# Fitting a nanobody to ornithine decarboxylase antizyme

How does a binder grip a surface where charged and oily side chains lie close together? This site on ornithine decarboxylase antizyme from Tylenchomorpha combines an acid-rich helix, a hydrophobic patch, polar loops and the strand near the end of the chain. Covering oily groups is generally favorable, but any polar group that gives up its water needs a new partner.

Target sequence: MAMISNNVSNSSNFCSRGDSDALSGLVKQVSEEWCAHIPEKKTLALFLPHNQLSSKLSREHFVNLLEYCEDELGFNKVLACFNRDGLDAKQGIPRALRCIGFNVLAPEHFPSCLDKSKLFCMVYHI

Starting nanobody (VHH): QVQLQESGGGLVQPGGSLRLSCAASGFPLEFQRMSWVRQAPGEGREWVSTIRRLRGTTYYADSVEGRFTIARDNVKNTLYLLMDSLKSDDTAVYYCARTRKSGDGFIFDYWGQGTQVTVSS

All structures and binding outcomes here are computed predictions, with nothing measured in an experiment. Numbering is sequential along each chain and follows no antibody scheme.

The starting binder uses all three of its binding loops. In CDR1, E30 pairs with target R59, F31 rests against target R59 and I100, and R33 pairs with target E70. In CDR2, R52, R53 and R55 form salt bridges along the acidic helix, while L54 meets target V63. In CDR3, R100 and K101 reach the target's last residues, and D104 pairs with target K42. This design is the first running best.

## 1. T99E/R100K

Problem: What happens to binding with T99E/R100K in CDR3?

Solution: It is predicted to get much weaker, so the start is kept. Binder T99 has no stable target contact, while R100 lies against target H125. The variant cannot be placed reliably, leaving it unclear whether the added acid or the lost arginine matters more.

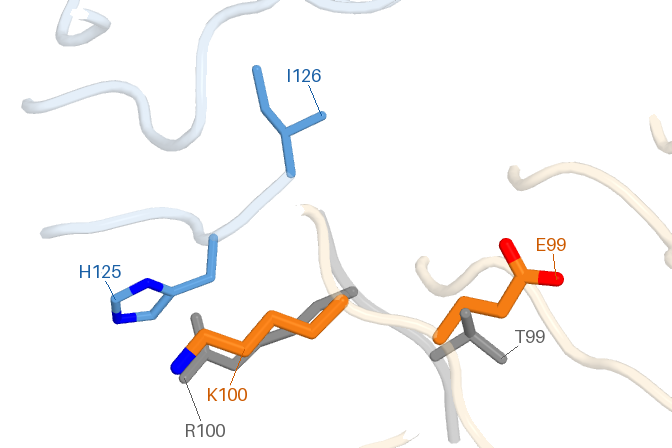
T99E/R100K near target H125 and I126, with old side chains gray, new ones orange and target residues blue. These views use one predicted model apiece and draw its polar contacts as dashes; a bond that most other predictions lack is treated as absent in the text.

## 2. R52K/D104I

Problem: Which direction does affinity move with R52K/D104I?

Solution: Sharply downward, in the prediction. Binder R52 bridges to target E70 and D71, and binder D104 to target K42. Lysine keeps its charge with fewer hydrogen-bond donors, and isoleucine cannot form a salt bridge. Either could hurt, but no dependable pose shows how.

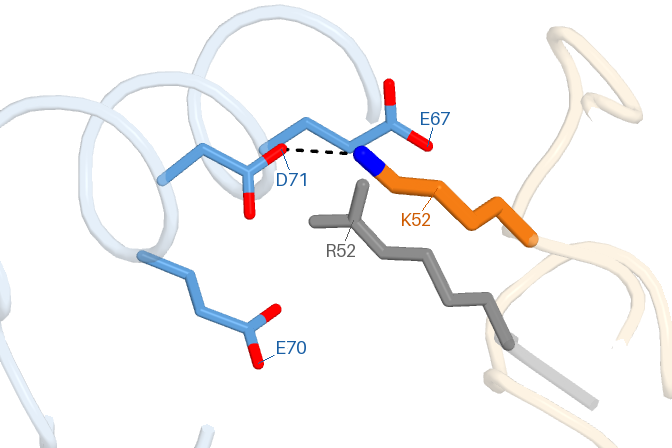
R52K beside target E67, E70 and D71.

## 3. E30L/R52S

Problem: Would E30L/R52S be a stronger or a weaker candidate?

Solution: Weaker, by prediction. Leucine removes the charge that pairs with target R59, and serine removes the one that pairs with target E70 and D71. Lost charge pairing is a plausible cause, though the new binding geometry is uncertain.

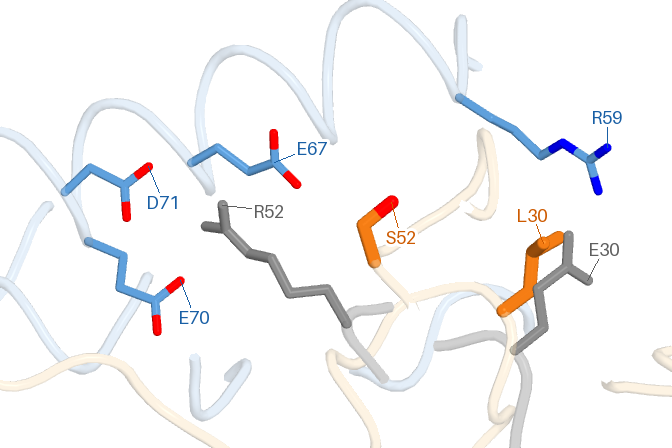
E30L/R52S with target R59, E67, E70 and D71.

## 4. R53T/G103H

Problem: Your budget covers only variants that improve binding. Does R53T/G103H qualify?

Solution: It doesn't; predicted binding goes down. Binder R53 pairs with target E70 and hydrogen-bonds to Y124, while binder G103 just grazes target K42 and N76. Threonine shortens one side chain and histidine adds bulk where there was none. Without a reliable pose, these effects cannot be separated.

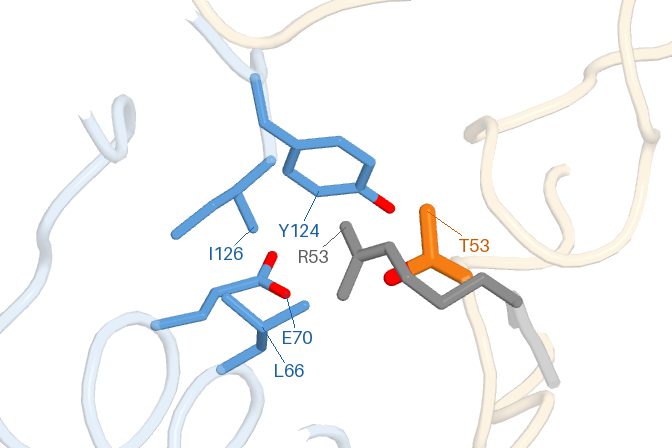
R53T among target L66, E70, Y124 and I126.

## 5. R100S/F106K

Problem: What happens to binding if we go with R100S/F106K?

Solution: Computed binding gets far weaker, and the start remains the running best. In CDR3, R100 leans on target H125 and F106 brushes target E70. A lysine near that acid sounds attractive, yet the pair yields no trustworthy pose, and the old contacts explain little.

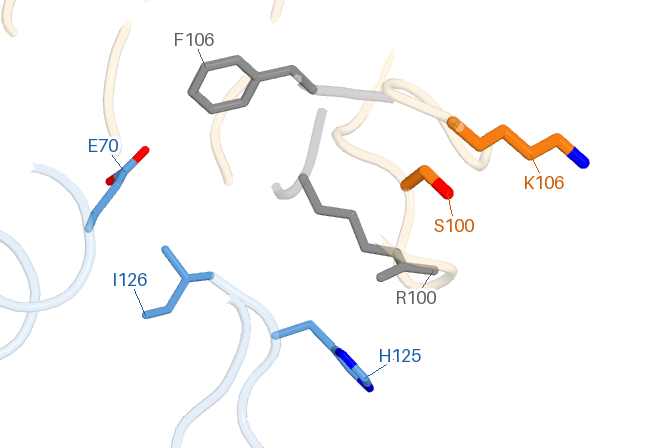
R100S/F106K laid onto the earlier design's pose, with target E70, H125 and I126.

## 6. F31M/K101R

Problem: Which way does affinity move with F31M/K101R?

Solution: Predicted affinity moves upward, making this the running best. Binder M31 keeps the contacts of phenylalanine, including a backbone hydrogen bond to target Y124, and also reaches target V63.

Binder R101 retains the backbone pairing with target I126 and adds hydrogen bonds to target N76 and the backbone of G74 and F75. Binder G103 now bonds to N76 too. Arginine's broad array of donors may suit this loop enough to offset the nearby positive charge of target K42, although neither replacement is tested alone.

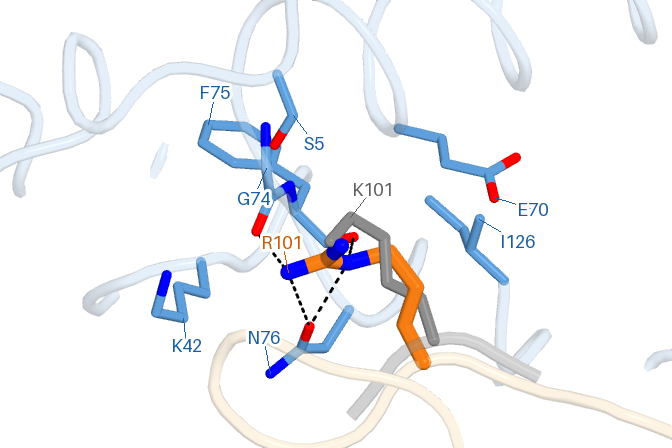
K101R, with the old binder laid onto the new pose, near target K42, E70, G74, F75, N76 and I126.

## 7. F106Y

Problem: Would F106Y make a stronger or a weaker binder?

Solution: Stronger, the prediction suggests, and it is carried forward. In the running best, this CDR3 ring sits against target E70. Tyrosine preserves that contact and adds a hydrogen bond to the acid. Only a hydroxyl has been added, so that bond is the likely source of the gain.

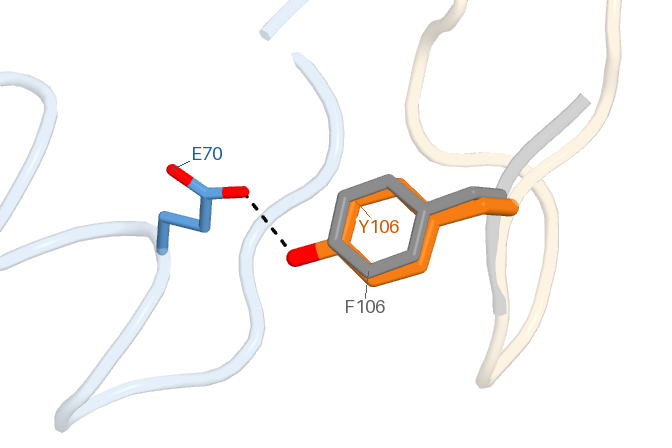
F106Y beside target E70.

## 8. R53P/L54F

Problem: If only improvements earn a place, does R53P/L54F qualify?

Solution: It qualifies; modelled binding goes up, and it becomes the running best. Proline gives up the salt bridge to target E70 and the hydrogen bond to Y124. Where binder L54 touched target R59, E60 and V63, F54 leaves E60 and extends to L66, I100 and Y124.

The pose shifts, with binder M31 trading target R59 and V63 for C99, and binder R55 gaining contacts with target V63 and the E60 backbone. Fuller coverage of the hydrophobic patch may outweigh the lost polar bonds.

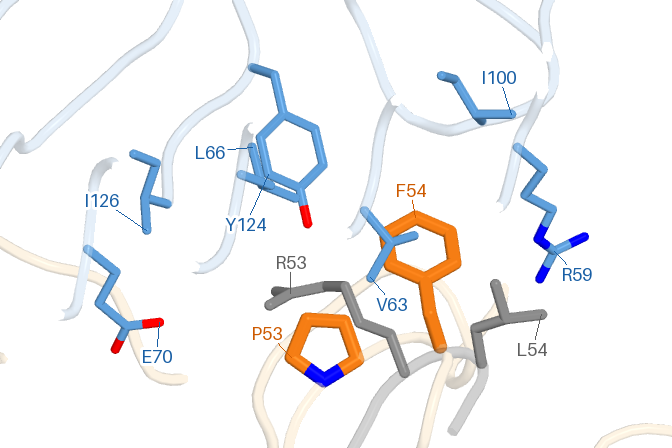
R53P/L54F with target R59, V63, L66, E70, I100, Y124 and I126.

## 9. R52H/Y106I

Problem: What does R52H/Y106I do to binding?

Solution: Binding is expected to weaken greatly, so the pair is dropped. Binder R52 pairs with target E70 and D71, and binder Y106 hydrogen-bonds to E70. Histidine is shorter and mostly neutral, and isoleucine has no hydroxyl. Both probably serve these acids poorly, but the variant's placement is unresolved.

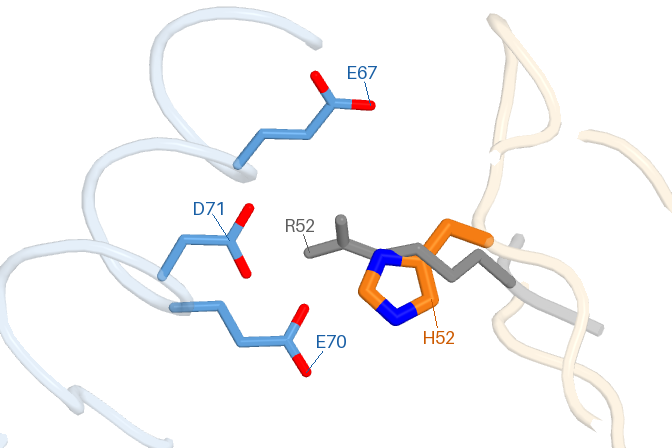
R52H near target E67, E70 and D71.

## 10. D104G

Problem: In which direction does D104G move affinity?

Solution: Downward, as computed, so aspartate stays. Glycine loses the salt bridge with target K42 and makes no lasting contact in return. Binder R101 gains a salt bridge to target E70 but loses its bond to the G74 backbone. The aspartate may therefore also help R101 sit near K42 by balancing the charge.

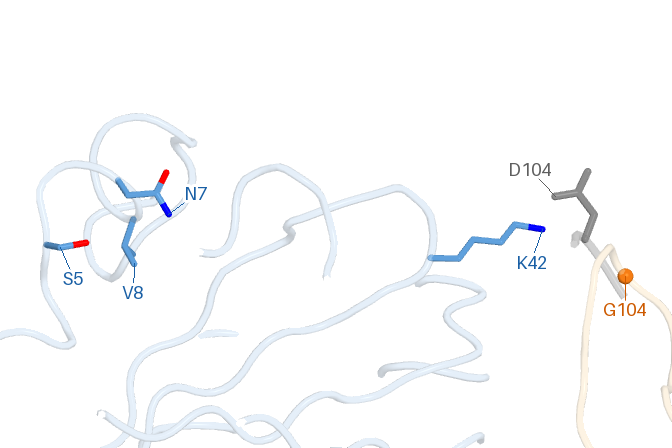
D104G with target S5, N7, V8 and K42.

## 11. R55Q/F108Y

Problem: Is R55Q/F108Y a stronger or a weaker candidate?

Solution: Much weaker, according to the prediction, and it is set aside. Binder R55 hydrogen-bonds to target N64 and the E60 backbone, touches V63 and pairs with E67. Neutral Q55 merely rests against E67. Binder position 108 has no steady contact either way, making the lost arginine the likelier cause.

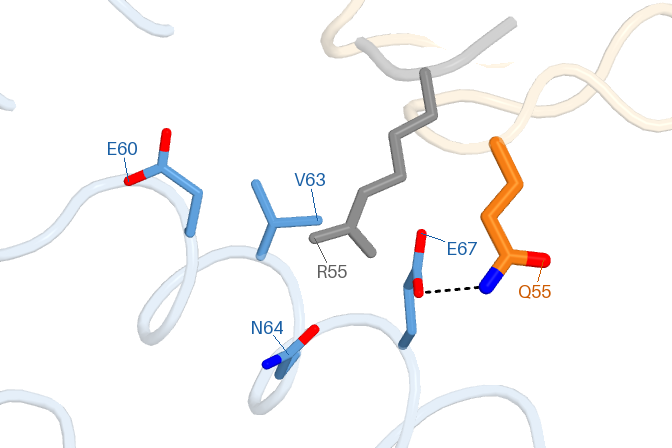
R55Q beside target E60, V63, N64 and E67.

## 12. R33P/R55K

Problem: On a budget reserved for better binders, does R33P/R55K qualify?

Solution: It doesn't; predicted binding falls steeply. Proline removes the CDR1 charge that pairs with target E70 and constrains the backbone. Lysine stays positive but may not reproduce the hydrogen bonds of binder R55. No reliable pose is available to check either idea.

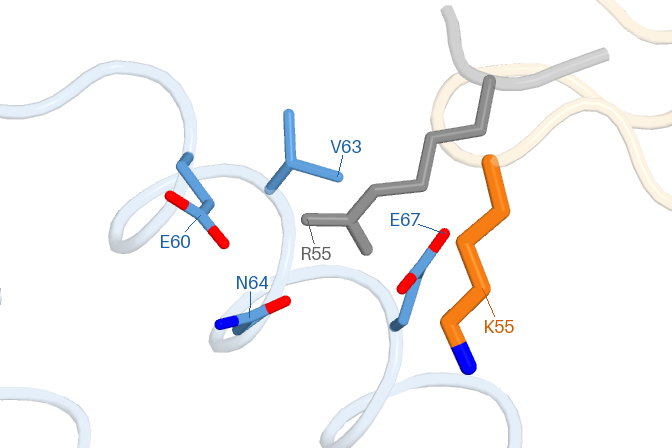
R55K near target E60, V63, N64 and E67.

## 13. R52K/Y59N

Problem: What happens to binding if we choose R52K/Y59N?

Solution: Modelled binding gets far weaker, so neither replacement is kept. Binder K52 still pairs with target E70 and D71 but no longer lies against E67. Binder position 59 makes no stable contact before or after. Elsewhere, binder R101 leaves target G74 and pairs with E70. These modest changes do not fully explain so large a loss.

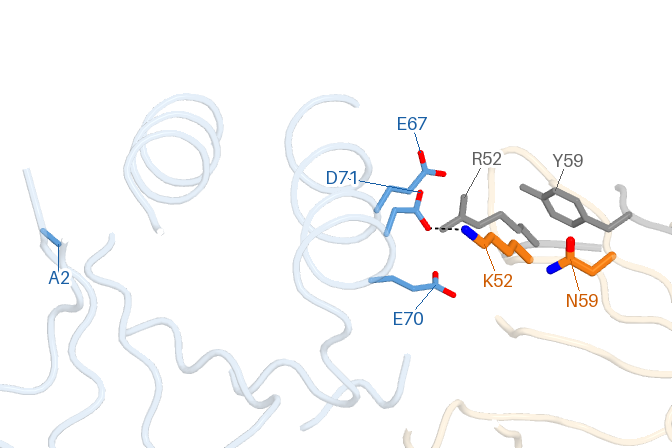
R52K/Y59N with target A2, E67, E70 and D71.

## 14. R55K/R101K

Problem: Where does affinity go with R55K/R101K?

Solution: Far downward, by prediction, so both arginines stay. The pose shifts, and binder K55 contacts target E67 and D71, abandoning E60, V63 and N64. Binder K101 pairs with target E70 and keeps the I126 backbone bond but loses the bonds to G74, F75 and N76. Since charge is unchanged, arginine's shape and donors probably matter.

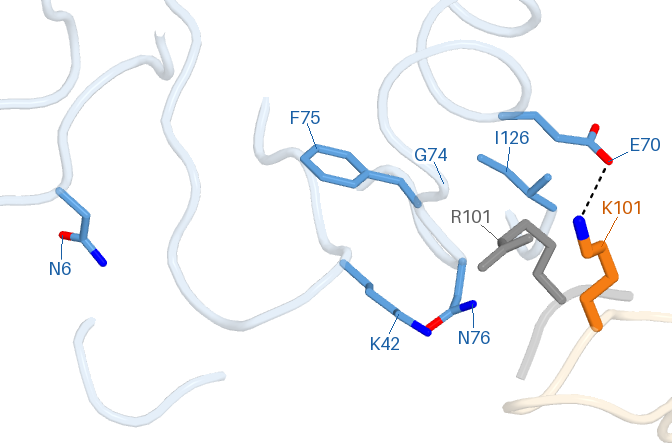
R101K among target K42, E70, G74, F75, N76 and I126.

## 15. R55H/Y106H

Problem: Would R55H/Y106H bind more strongly or more weakly?

Solution: Much more weakly, the calculation suggests, and the running best stands. Histidine can hydrogen-bond, but it may be too short to span target E60 to E67 as binder R55 does, or to reach target E70 as Y106 does. The pose is too uncertain to confirm this.

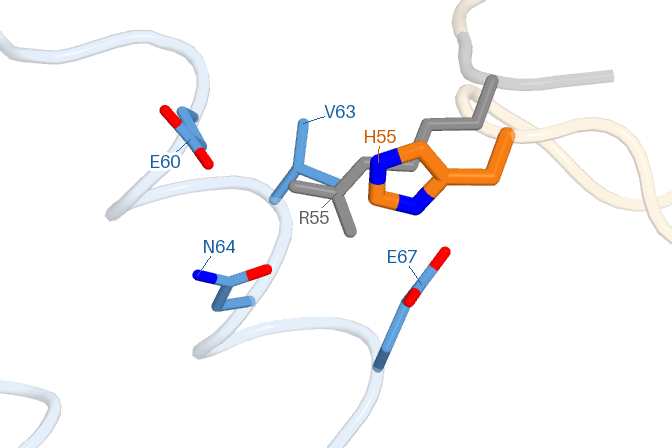
R55H with target E60, V63, N64 and E67.

## 16. M31Y/T99S

Problem: You can afford only variants that improve binding. Does M31Y/T99S qualify?

Solution: It qualifies; computed binding rises, giving a new running best. Binder Y31 keeps the contacts with target C99, I100 and Y124 but not G101, and binder F54 loses target R59. Binder S99, like threonine, has no steady target contact. The contacts do not explain the gain, and either replacement could be responsible.

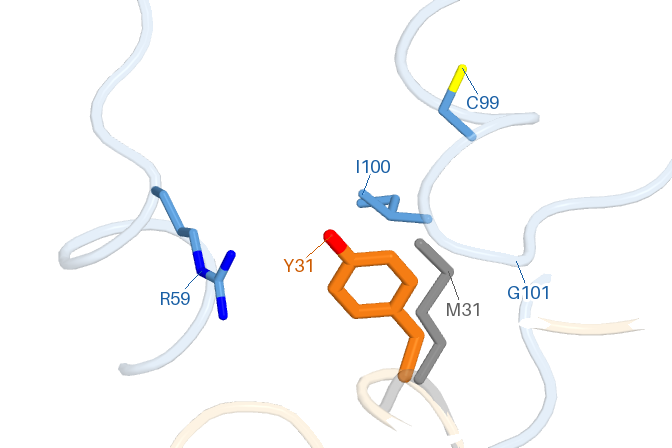
M31Y beside target R59, C99, I100 and G101.

## 17. E30Y/G103F

Problem: What happens to binding with E30Y/G103F?

Solution: It is predicted to weaken greatly, and the pair is discarded. Binder Y30 only skims target R59, where glutamate formed a salt bridge. Binder F103 meets target K42 but loses glycine's backbone bond to N76, and binder F54 comes away from target I100. The added rings apparently fail to repay these losses.

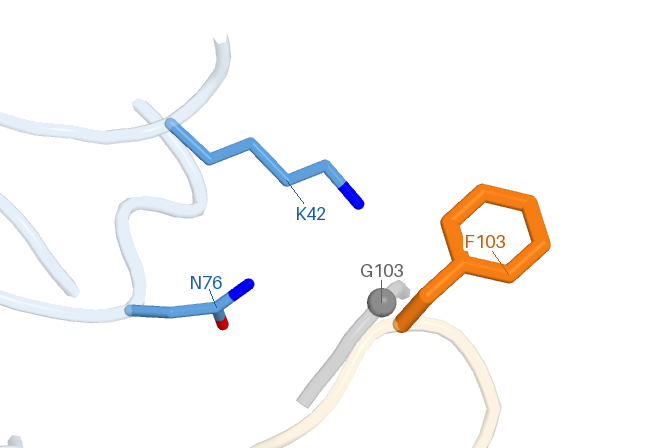
G103F near target K42 and N76.

## What this target wants

Design 16 is the overall best, predicted to bind far better than the start. It carries F31Y/R53P/L54F/T99S/K101R/F106Y.

Final sequence: QVQLQESGGGLVQPGGSLRLSCAASGFPLEYQRMSWVRQAPGEGREWVSTIRPFRGTTYYADSVEGRFTIARDNVKNTLYLLMDSLKSDDTAVYYCARSRRSGDGYIFDYWGQGTQVTVSS

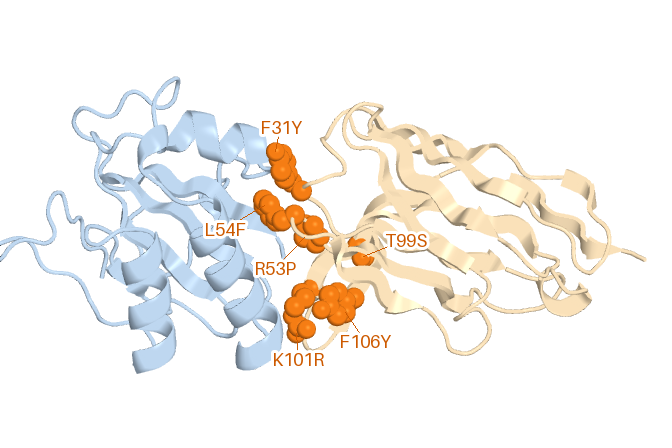
The whole final complex, with the target pale blue, the binder pale orange and side chains that differ from the start as orange spheres.

Along the target's acidic helix, the predictions favor arginines at binder positions 33, 52 and 55, with Y106 donating a hydrogen bond to target E70. Over the hydrophobic patch of target V63, L66, C99 and I100, they favor aromatic rings at binder positions 31 and 54, the latter alongside P53. At the target loop from G74 to N76, they favor binder R101 and a small G103. Binder acids E30 and D104 answer target R59 and K42, while binder R100 lies against target H125.

The predictions discourage removing those acids, adding bulk at binder position 103, or exchanging the retained arginines for shorter residues, even lysine. Most of this evidence comes from paired replacements, with only F106Y and D104G tested alone. Overall, the favored binder covers the oily patch with rings and meets the surrounding polar groups with side chains of matching charge, reach and hydrogen-bonding shape.